The target was a phage protein with this sequence: MARYRKKPVEIEAVRWTEDEPMCKLVDFANGLVKLDDVDQEFTVYDRLHDTWVKFEYGDWILKGIQGEFYPCRNDVFESTYEAVDA

The starting binder was an antibody Fv, numbered sequentially along each chain: VH: QVQLQESGPGLVKPSETLSVTCTVSGGSISIIGYGWGWIRQPPGKGLEWIGSIFYNGSTDYNPSLKSRVTISVDTSKNQFSLKLSSVTAADTAVYYCARFMVDYLNRSLEFILLAADHWGQGTLVTVSS VL: DIQMTQSPSTLSASVGDSVTITCRASQSIDNLLAWYQQKPGKAPKLLIYKASSLESGVPSRFSGSGSGTEFTLTISSLQPDDFATYYCQQAKSTSLTFGQGTKLEIK

Computed backbone of the complex, before any changes:
């Protein structure tokens, strides 16, 4: 089995925090956020997997390289991403 | 590019109902994360919030106006409307429709209106015999 | 209801000045305060929300601070476009209220 290294990429992301209201996450995700009626949980649409993925307060919404949106827990985000110097 | 435009009669007789409609373009009125509301400004005076309607159809009204106010939505036309009953000269004002940023506090499903980030141009409604 | 009181009611200043406008709440509103700018004949424009968060497209010479009951809007290096009336608005209660306004005039 061959080993590969993933090419580095820069992505845009927004975190749901006290400083960043839900409407900014919704705008970032092009309006593709809804509340799941059964679980009363927020979801964002990931068009690459054709699925609505649950997210919660403190999570990030990431914009993938193909323009898809998906959530990421903060502990995972901090371990895998770093800020790009302006 | 969300845009809001007020329409309605500019003149209303005392004791009748004031009615203004806001047409929203460049975005859906049903979008989660936003509320839709009315703010008025009497000539030469300050701003007064009238009420708001949310994506889920719930409403909040200014307590001083609540008995006379109805805000409604027509999703098929992407519009929301204000009706203010039993008007007097004190209701003469520029009426603005606005989009309100909504936030969910912490992990609660309760939400608040933060601020109006988009406004219509306003329409003067005069209450006069 | 939460009463919002602005000071001063009128402020005269010159291009290039820095000015501060104060808004005081009758009870704590945490950081749930917004600032608006309004020019004659125009709708208000959102500048700041949550006391210090600058709305997109608003110049960085505008800044807000405060929490609890006392808040300030600071405009550094005034430009001709900044002469307008400024309003604060609380978002703590479900009955939104505005301050009475502060008119910023050219000296």
């Amino acid at each position: 089995m061959a080993r590969y290294r993933k090419k580095p990429v820069e992505i845009e992301a927004v975190r749901w925090t006290e400083d960043e209201p839900m409407c900014k996450l919704v705008d970032f995700a092009n309006g593709l956020v809804k509340l799941d009626d059964v679980d009363q949980e927020f979801t964002v649409y990931d068009r690459l997997h054709d699925t609505w993925v649950k997210f919660e307060y403190g999570d990030w919404i990431l914009k993938g390289i193909q323009g898809e949106f998906y959530p990421c827990r903060n502990d995972v985000f901090e371990s895998t991403y770093e800020a790009v110097d302006a | 590019q969300v845009q809001l435009q007020e329409s309605g009669p500019g003149l209303v007789k005392p004791s009748e109902t004031l009615s203004v409609t806001c047409t929203v373009s460049g975005g859906s009125i049903s979008i989660i994360g936003y509320g839709w509301g009315w703010i008025r400004q009497p000539p030469g005076k300050g701003l007064e919030w009238i009420g708001s309607i949310f994506y889920n159809g719930s409403t909040d009204y200014n307590p001083s106006l609540k008995s006379r106010v109805t805000i409604s939505v027509d999703t098929s036309k992407n519009q929301f409307s204000l009706k203010l009953s039993s008007v007097t000269a004190a209701d003469t004002a520029v009426y603005y429709c606005a989009r309100f940023m909504v936030d969910y506090l912490n992990r609660s499903l309760e939400f608040i209106l933060l601020a109006a980030d988009h406004w219509g141009q306003g329409t003067l409604v005069t209450v006069s015999s | 209801d939460i009463q919002m009181t602005q000071s001063p009611s009128t402020l005269s200043a010159s291009v290039g000045d820095s000015v501060t406008i104060t808004c005081r709440a009758s009870q704590s509103i945490d950081n749930l305060l917004a600032w608006y700018q309004q020019k004659p004949g125009k709708a208000p424009k959102l500048l700041i929300y949550k006391a210090s968060s600058l709305e997109s497209g608003v110049p960085s010479r505008f800044s807000g601070s405060g929490s609890g009951t006392e808040f300030t809007l600071t405009i550094s290096s005034l430009q001709p476009d900044d002469f307008a009336t400024y309003y604060c608005q609380q978002a703590k209660s479900t009955s939104l209220t505005f301050g009475q306004g502060t008119k910023l005039e050219i000296k």

Nothing here was measured; all structures and effects on binding were predicted.

## Mutant 1

Carrying heavy-chain G33R/Y34H/Y104S, the binder was predicted to attach far less firmly. Its Tyr34 had touched target Cys23 and hydrogen-bonded to Asp27, while its Tyr104 had rested against target Trp16, Met22 and Phe42. Losing these tyrosines plausibly mattered, but the mutant could not be placed reliably on the target. The starting design remained the incumbent.

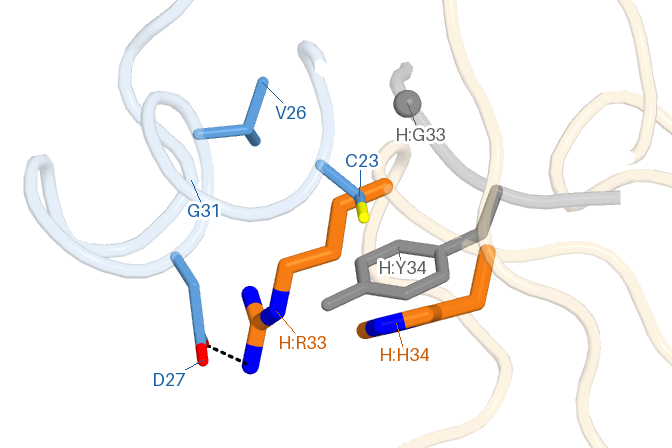
Heavy-chain G33R/Y34H, with old side chains in gray, new ones in orange, and target Cys23, Val26, Asp27 and Gly31 in blue. Here and below, any dashes link polar atoms that lie close in one sampled model; the text counts only contacts that most of the models share.

## Mutant 2

Introducing heavy-chain G33D/Y104V/N106G greatly decreased predicted affinity. Again no dependable model of the complex emerged. Valine probably could not cover the hydrophobic patch under heavy-chain Tyr104, and heavy-chain Asp33 may have put a charge awkwardly close to target Cys23.

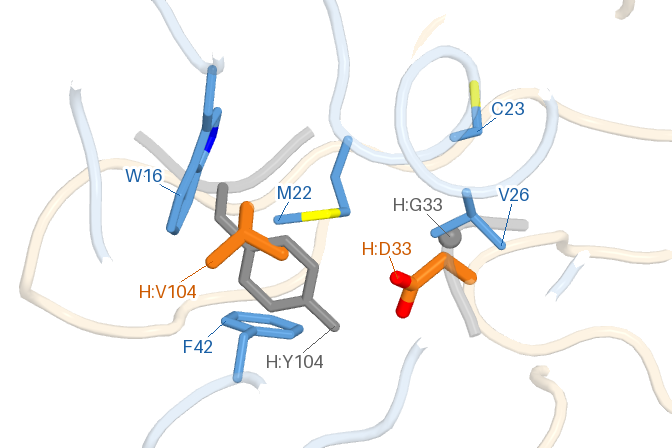
Heavy-chain G33D/Y104V beside target Trp16, Met22, Cys23 and Phe42.

## Mutant 3

With heavy-chain V102G, the binder was expected to bind more strongly. In CDR-H3, Val102 had only grazed target Pro21, Met22 and Cys23, whereas Gly102 made a main-chain hydrogen bond to the backbone of Cys23. Removing the branched side chain probably let the loop settle against the start of the target helix. This mutant became the incumbent.

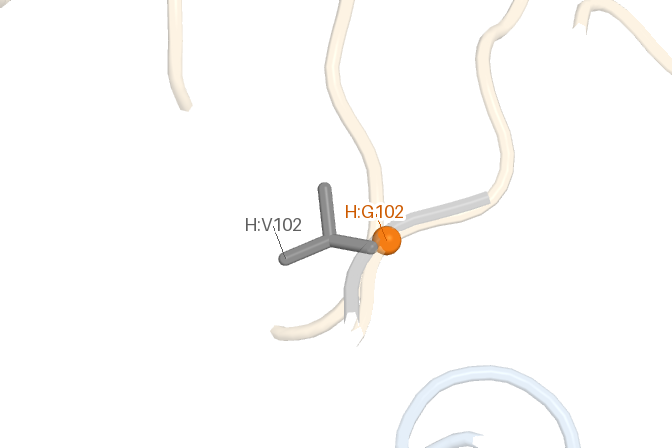
Heavy-chain V102G, with no target residue near enough to be drawn.

## Mutant 4

For heavy-chain I29V/L109Y with light-chain K50R, the computed verdict was improvement. Light-chain Lys50 had hydrogen-bonded to the backbone of target Glu18; arginine lay along that residue and formed a salt bridge with it. Hydrogen bonds also appeared from light-chain Asn31 and Tyr49 to target Glu18 and Asp19, respectively, and from heavy-chain Asp103 to target Trp16.

Heavy-chain Tyr109 kept leucine's contact with target Gln40 but lost Phe42, and heavy-chain position 29 stayed outside the interface. A better fit to the acidic target loop was a plausible explanation, although no substitution was isolated. All three were carried forward.

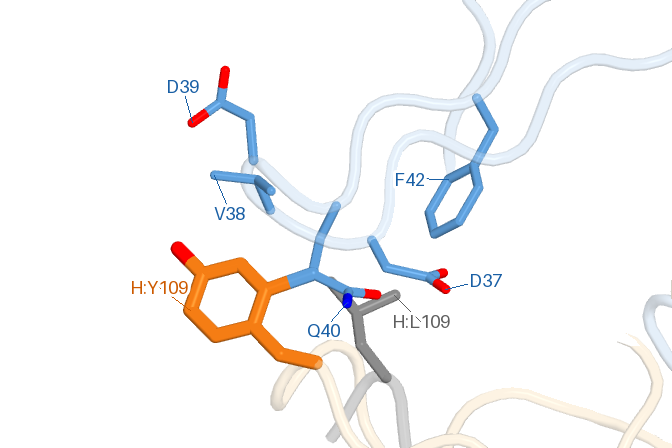
Heavy-chain L109Y near target Asp37, Gln40 and Phe42.

## Mutant 5

Carrying heavy-chain G102L/D103E and light-chain R50L, the binder was predicted to bind worse than the incumbent. Heavy-chain Leu102 forfeited the backbone bond to target Cys23. Heavy-chain Glu103 lost aspartate's hydrogen bonds to target Trp16 and the Met22 backbone, suggesting that the same charge on a longer arm fitted poorly. Light-chain Leu50 touched target Asp19 but could not form the salt bridge to Glu18.

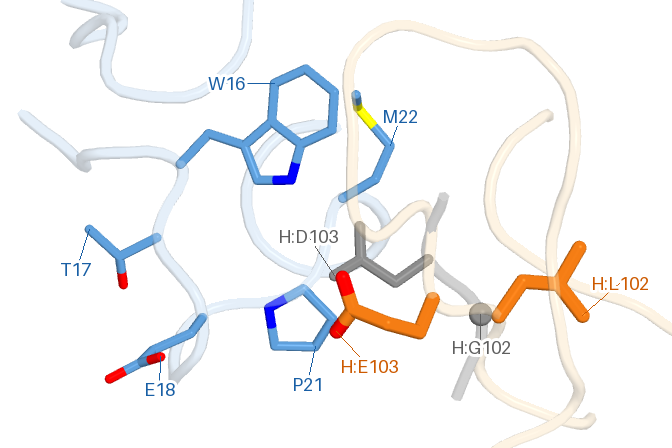
Heavy-chain G102L/D103E beside target Trp16, Glu18, Pro21 and Met22.

## Mutant 6

Under heavy-chain M101H/G102V/Y109L, modelled affinity was severely compromised. The binder's His101 and Leu109 still touched target Cys23 and Gln40, respectively, but its Val102 lost the backbone bond to Cys23, and the light-chain salt bridge to target Glu18 disappeared. Given mutant 3, the restored valine probably contributed.

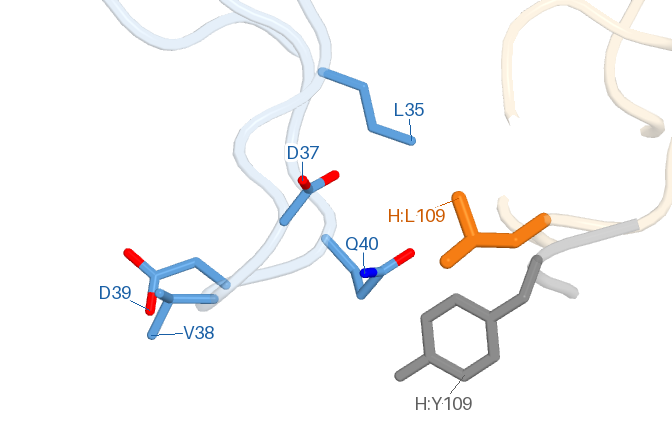
Heavy-chain Y109L near target Leu35, Asp37 and Gln40.

## Mutant 7

Carrying heavy-chain G33A/Y104F and light-chain Y49F, the binder was predicted to attach more firmly. Where heavy-chain Gly33 had merely brushed target Cys23, alanine's methyl group nestled against Met22 and Cys23. Heavy-chain Phe104 retained target Trp16, Met22 and Phe42 and added Leu35. Light-chain Phe49 stayed against target Asp19 and Pro21 but lost its hydrogen bond, and light-chain Arg50 traded its salt bridge for a bond to the target Glu18 backbone.

Closer nonpolar packing apparently outweighed the polar losses. All three substitutions passed into the new incumbent.

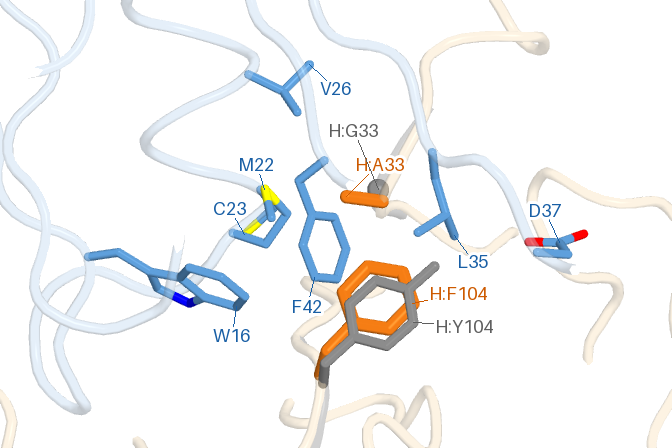
Heavy-chain G33A/Y104F among target Trp16, Met22, Cys23, Leu35 and Phe42.

## Mutant 8

Introducing light-chain D30S left predicted affinity essentially unchanged. Neither aspartate nor serine at this CDR-L1 position made lasting contact with the target, and the substitution was not kept.

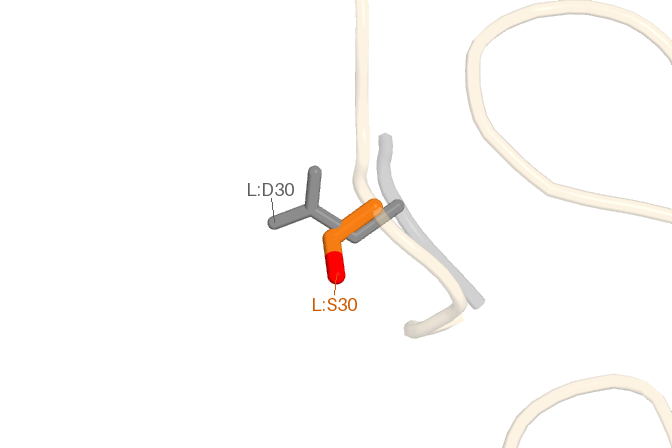
Light-chain D30S, with no target residue close enough to appear.

## Mutant 9

With heavy-chain F54N and light-chain D30S/F49Y, the binder was expected to bind about as strongly as before. The first two positions did not engage the target. Light-chain Tyr49 regained its hydrogen bond to the backbone of target Asp19 but ceased to pack against that residue, perhaps an even exchange. The incumbent stood.

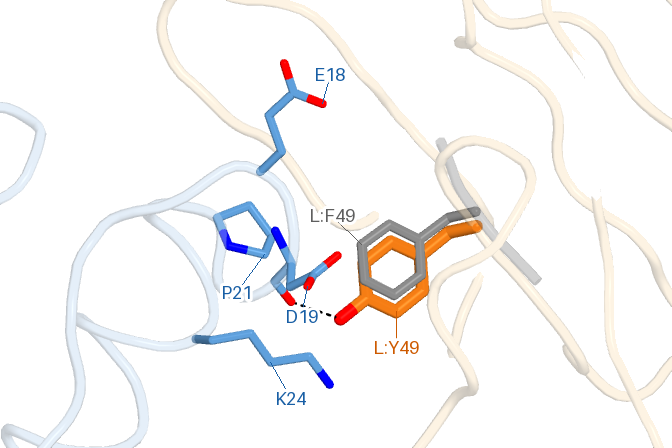
Light-chain F49Y beside target Glu18, Asp19, Pro21 and Lys24.

## Mutant 10

For heavy-chain F104A/S108K/L114R, the computed verdict was severe impairment. The binder's Ala104 still touched target Trp16 and Phe42 but no longer reached Met22 or Leu35. Its Arg114 gave up leucine's contact with target Pro21, while its position 108 remained unengaged. Lost hydrophobic coverage was the likely cause.

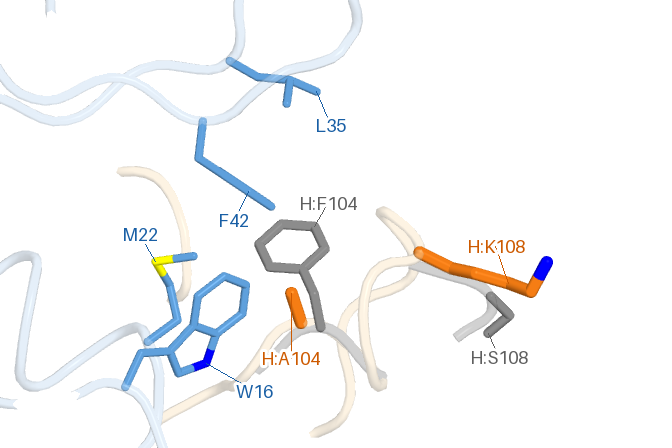
Heavy-chain F104A/S108K with target Trp16, Met22, Leu35 and Phe42.

## Mutant 11

Carrying heavy-chain Y109L, the binder was predicted to bind much like the incumbent. Tyrosine had lain against target Gln40 and Phe42, and leucine lay against Leu35 and Gln40. This strand surface seemed to accept either side chain, which suggested that heavy-chain position 109 had not driven the outcomes of mutants 4 and 6. Tyrosine was retained.

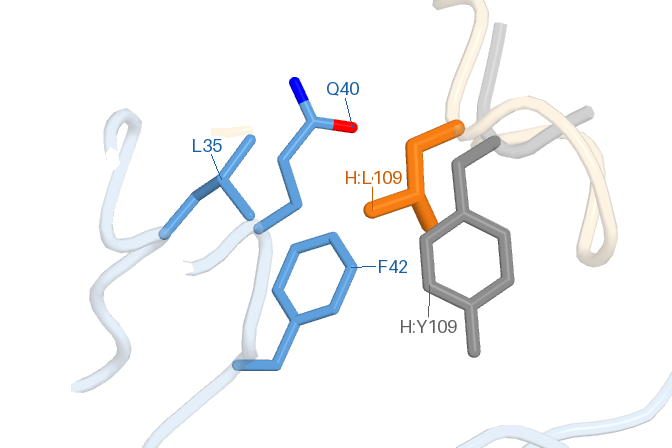
Heavy-chain Y109L beside target Leu35, Gln40 and Phe42.

## Mutant 12

Under heavy-chain I31V/A33T/F104W, modelled affinity fell steeply. In CDR-H1, Thr33 gained contact with target Val26, but the binder's shorter Val31 scarcely reached that residue and its Ile32 lost it. Heavy-chain Trp104 no longer met target Trp16. The larger threonine and tryptophan may have crowded a snug site, though their effects were not separated.

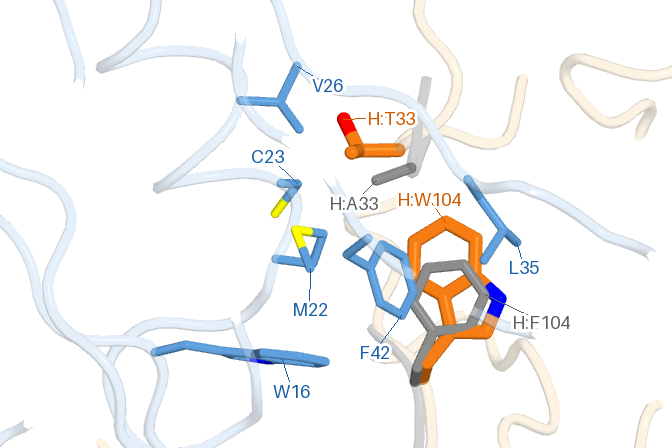
Heavy-chain A33T/F104W among target Trp16, Met22, Val26 and Phe42.

## Mutant 13

Carrying heavy-chain Y109L and light-chain F49Y/R50K, the binder was predicted to attach less firmly. Heavy-chain Leu109 preserved tyrosine's contacts, and light-chain Tyr49 exchanged target Asp19 for Lys24. Light-chain Lys50 kept the backbone bond to target Glu18 but not the packing, while light-chain Asn31 and Ser53 lost their hydrogen bonds to the same loop. Because the other two substitutions had been tolerated earlier, losing arginine was the likeliest cause.

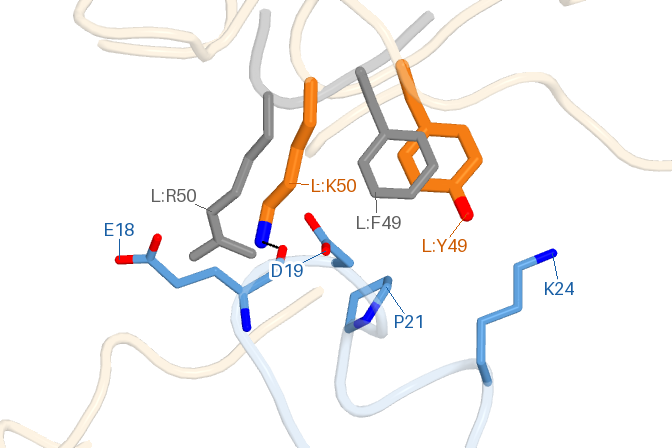
Light-chain F49Y/R50K beside target Glu18, Asp19, Pro21 and Lys24.

## Mutant 14

Introducing heavy-chain Y55F/D103E/L114G sharply decreased predicted affinity. The binder's Glu103 stayed against target Pro21 but again lacked aspartate's hydrogen bonds, and the neighbouring Gly102 lost its bond to target Cys23. Heavy-chain Gly114 had no side chain to cover target Pro21. Heavy-chain Tyr55 had only skimmed target Leu35, so its replacement probably mattered less.

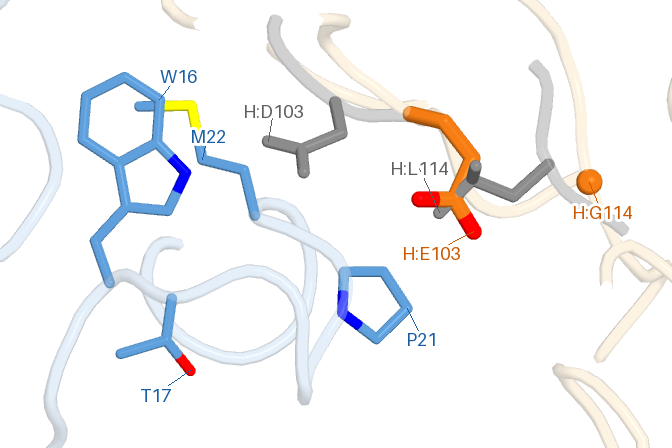
Heavy-chain D103E/L114G near target Trp16, Thr17, Pro21 and Met22.

## Mutant 15

With heavy-chain M101I/N106Q and light-chain R50H, the binder was expected to bind less strongly. The new residues kept their predecessors' contacts with target Cys23, Tyr57 and Glu18, respectively, so the contacts did not explain the decline. Histidine, being mostly uncharged, may have suited the acidic loop less well than arginine.

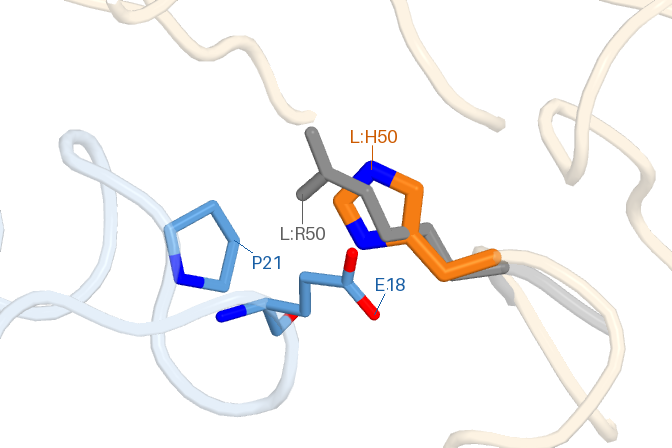
Light-chain R50H beside target Glu18 and Pro21.

## Mutant 16

For heavy-chain N56E/G102V/Y109M, the computed verdict was a large impairment. The binder's Val102 once more lacked the backbone bond to target Cys23, and its Met109 touched target Leu35 instead of Gln40 and Phe42. Heavy-chain position 56 made no stable contact with either side chain. The result agreed with every earlier replacement of heavy-chain Gly102, although the other substitutions may have added to the loss.

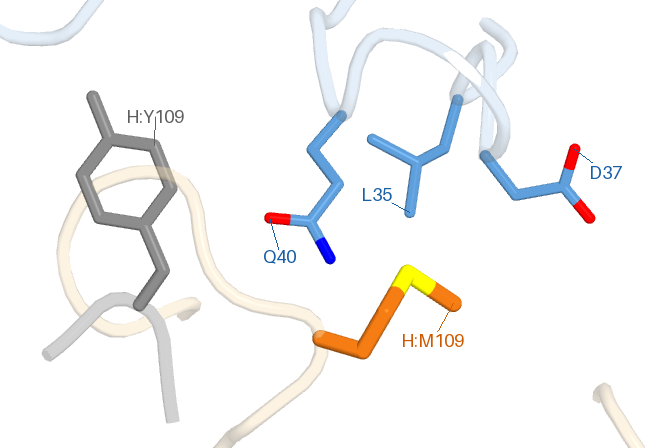
Heavy-chain Y109M near target Leu35, Asp37 and Gln40, with the old binder superimposed on the new pose.

## What the predictions favored

The best design was mutant 7, predicted to bind far better than the starting antibody. It had accumulated heavy-chain I29V/G33A/V102G/Y104F/L109Y and light-chain Y49F/K50R.

Its sequence was: VH: QVQLQESGPGLVKPSETLSVTCTVSGGSVSIIAYGWGWIRQPPGKGLEWIGSIFYNGSTDYNPSLKSRVTISVDTSKNQFSLKLSSVTAADTAVYYCARFMGDFLNRSYEFILLAADHWGQGTLVTVSS VL: DIQMTQSPSTLSASVGDSVTITCRASQSIDNLLAWYQQKPGKAPKLLIFRASSLESGVPSRFSGSGSGTEFTLTISSLQPDDFATYYCQQAKSTSLTFGQGTKLEIK

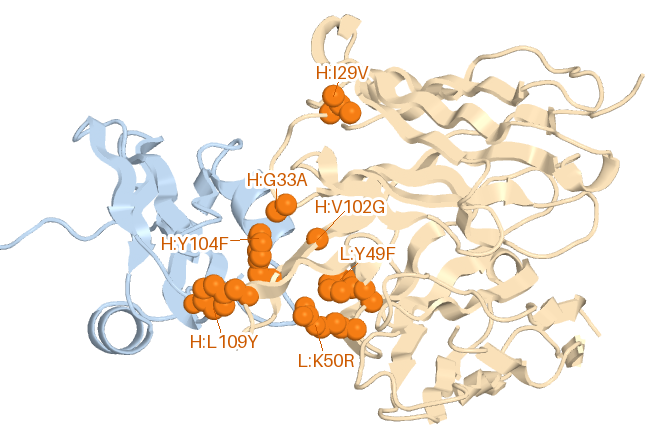
The final complex, with the target in pale blue, the binder in pale orange and the side chains that differ from the start as orange spheres.

The predictions favored a close fit between CDR-H3 and the start of the target helix. In the heavy chain, this meant glycine at 102 for the backbone bond to target Cys23, aspartate at 103 for hydrogen bonds to target Trp16 and Met22, and a single aromatic ring at 104 for the hydrophobic patch. Around this core, the best design placed a small heavy-chain Ala33 against the helix and a nonpolar heavy-chain Leu114 over target Pro21. It also kept heavy-chain Ile31, Ile32 and Tyr34 along target Val26 and Asp27. In the light chain, arginine at 50 appeared to suit the acidic target loop best.

Heavy-chain position 109 accepted tyrosine or leucine, and light-chain position 49 phenylalanine or tyrosine. Judged mostly from combined substitutions, the predictions argued against valine or leucine at heavy-chain 102, a longer acid at 103, much smaller or larger residues at 104, bulk or charge at 33, and the loss of heavy-chain Leu114 or light-chain Arg50.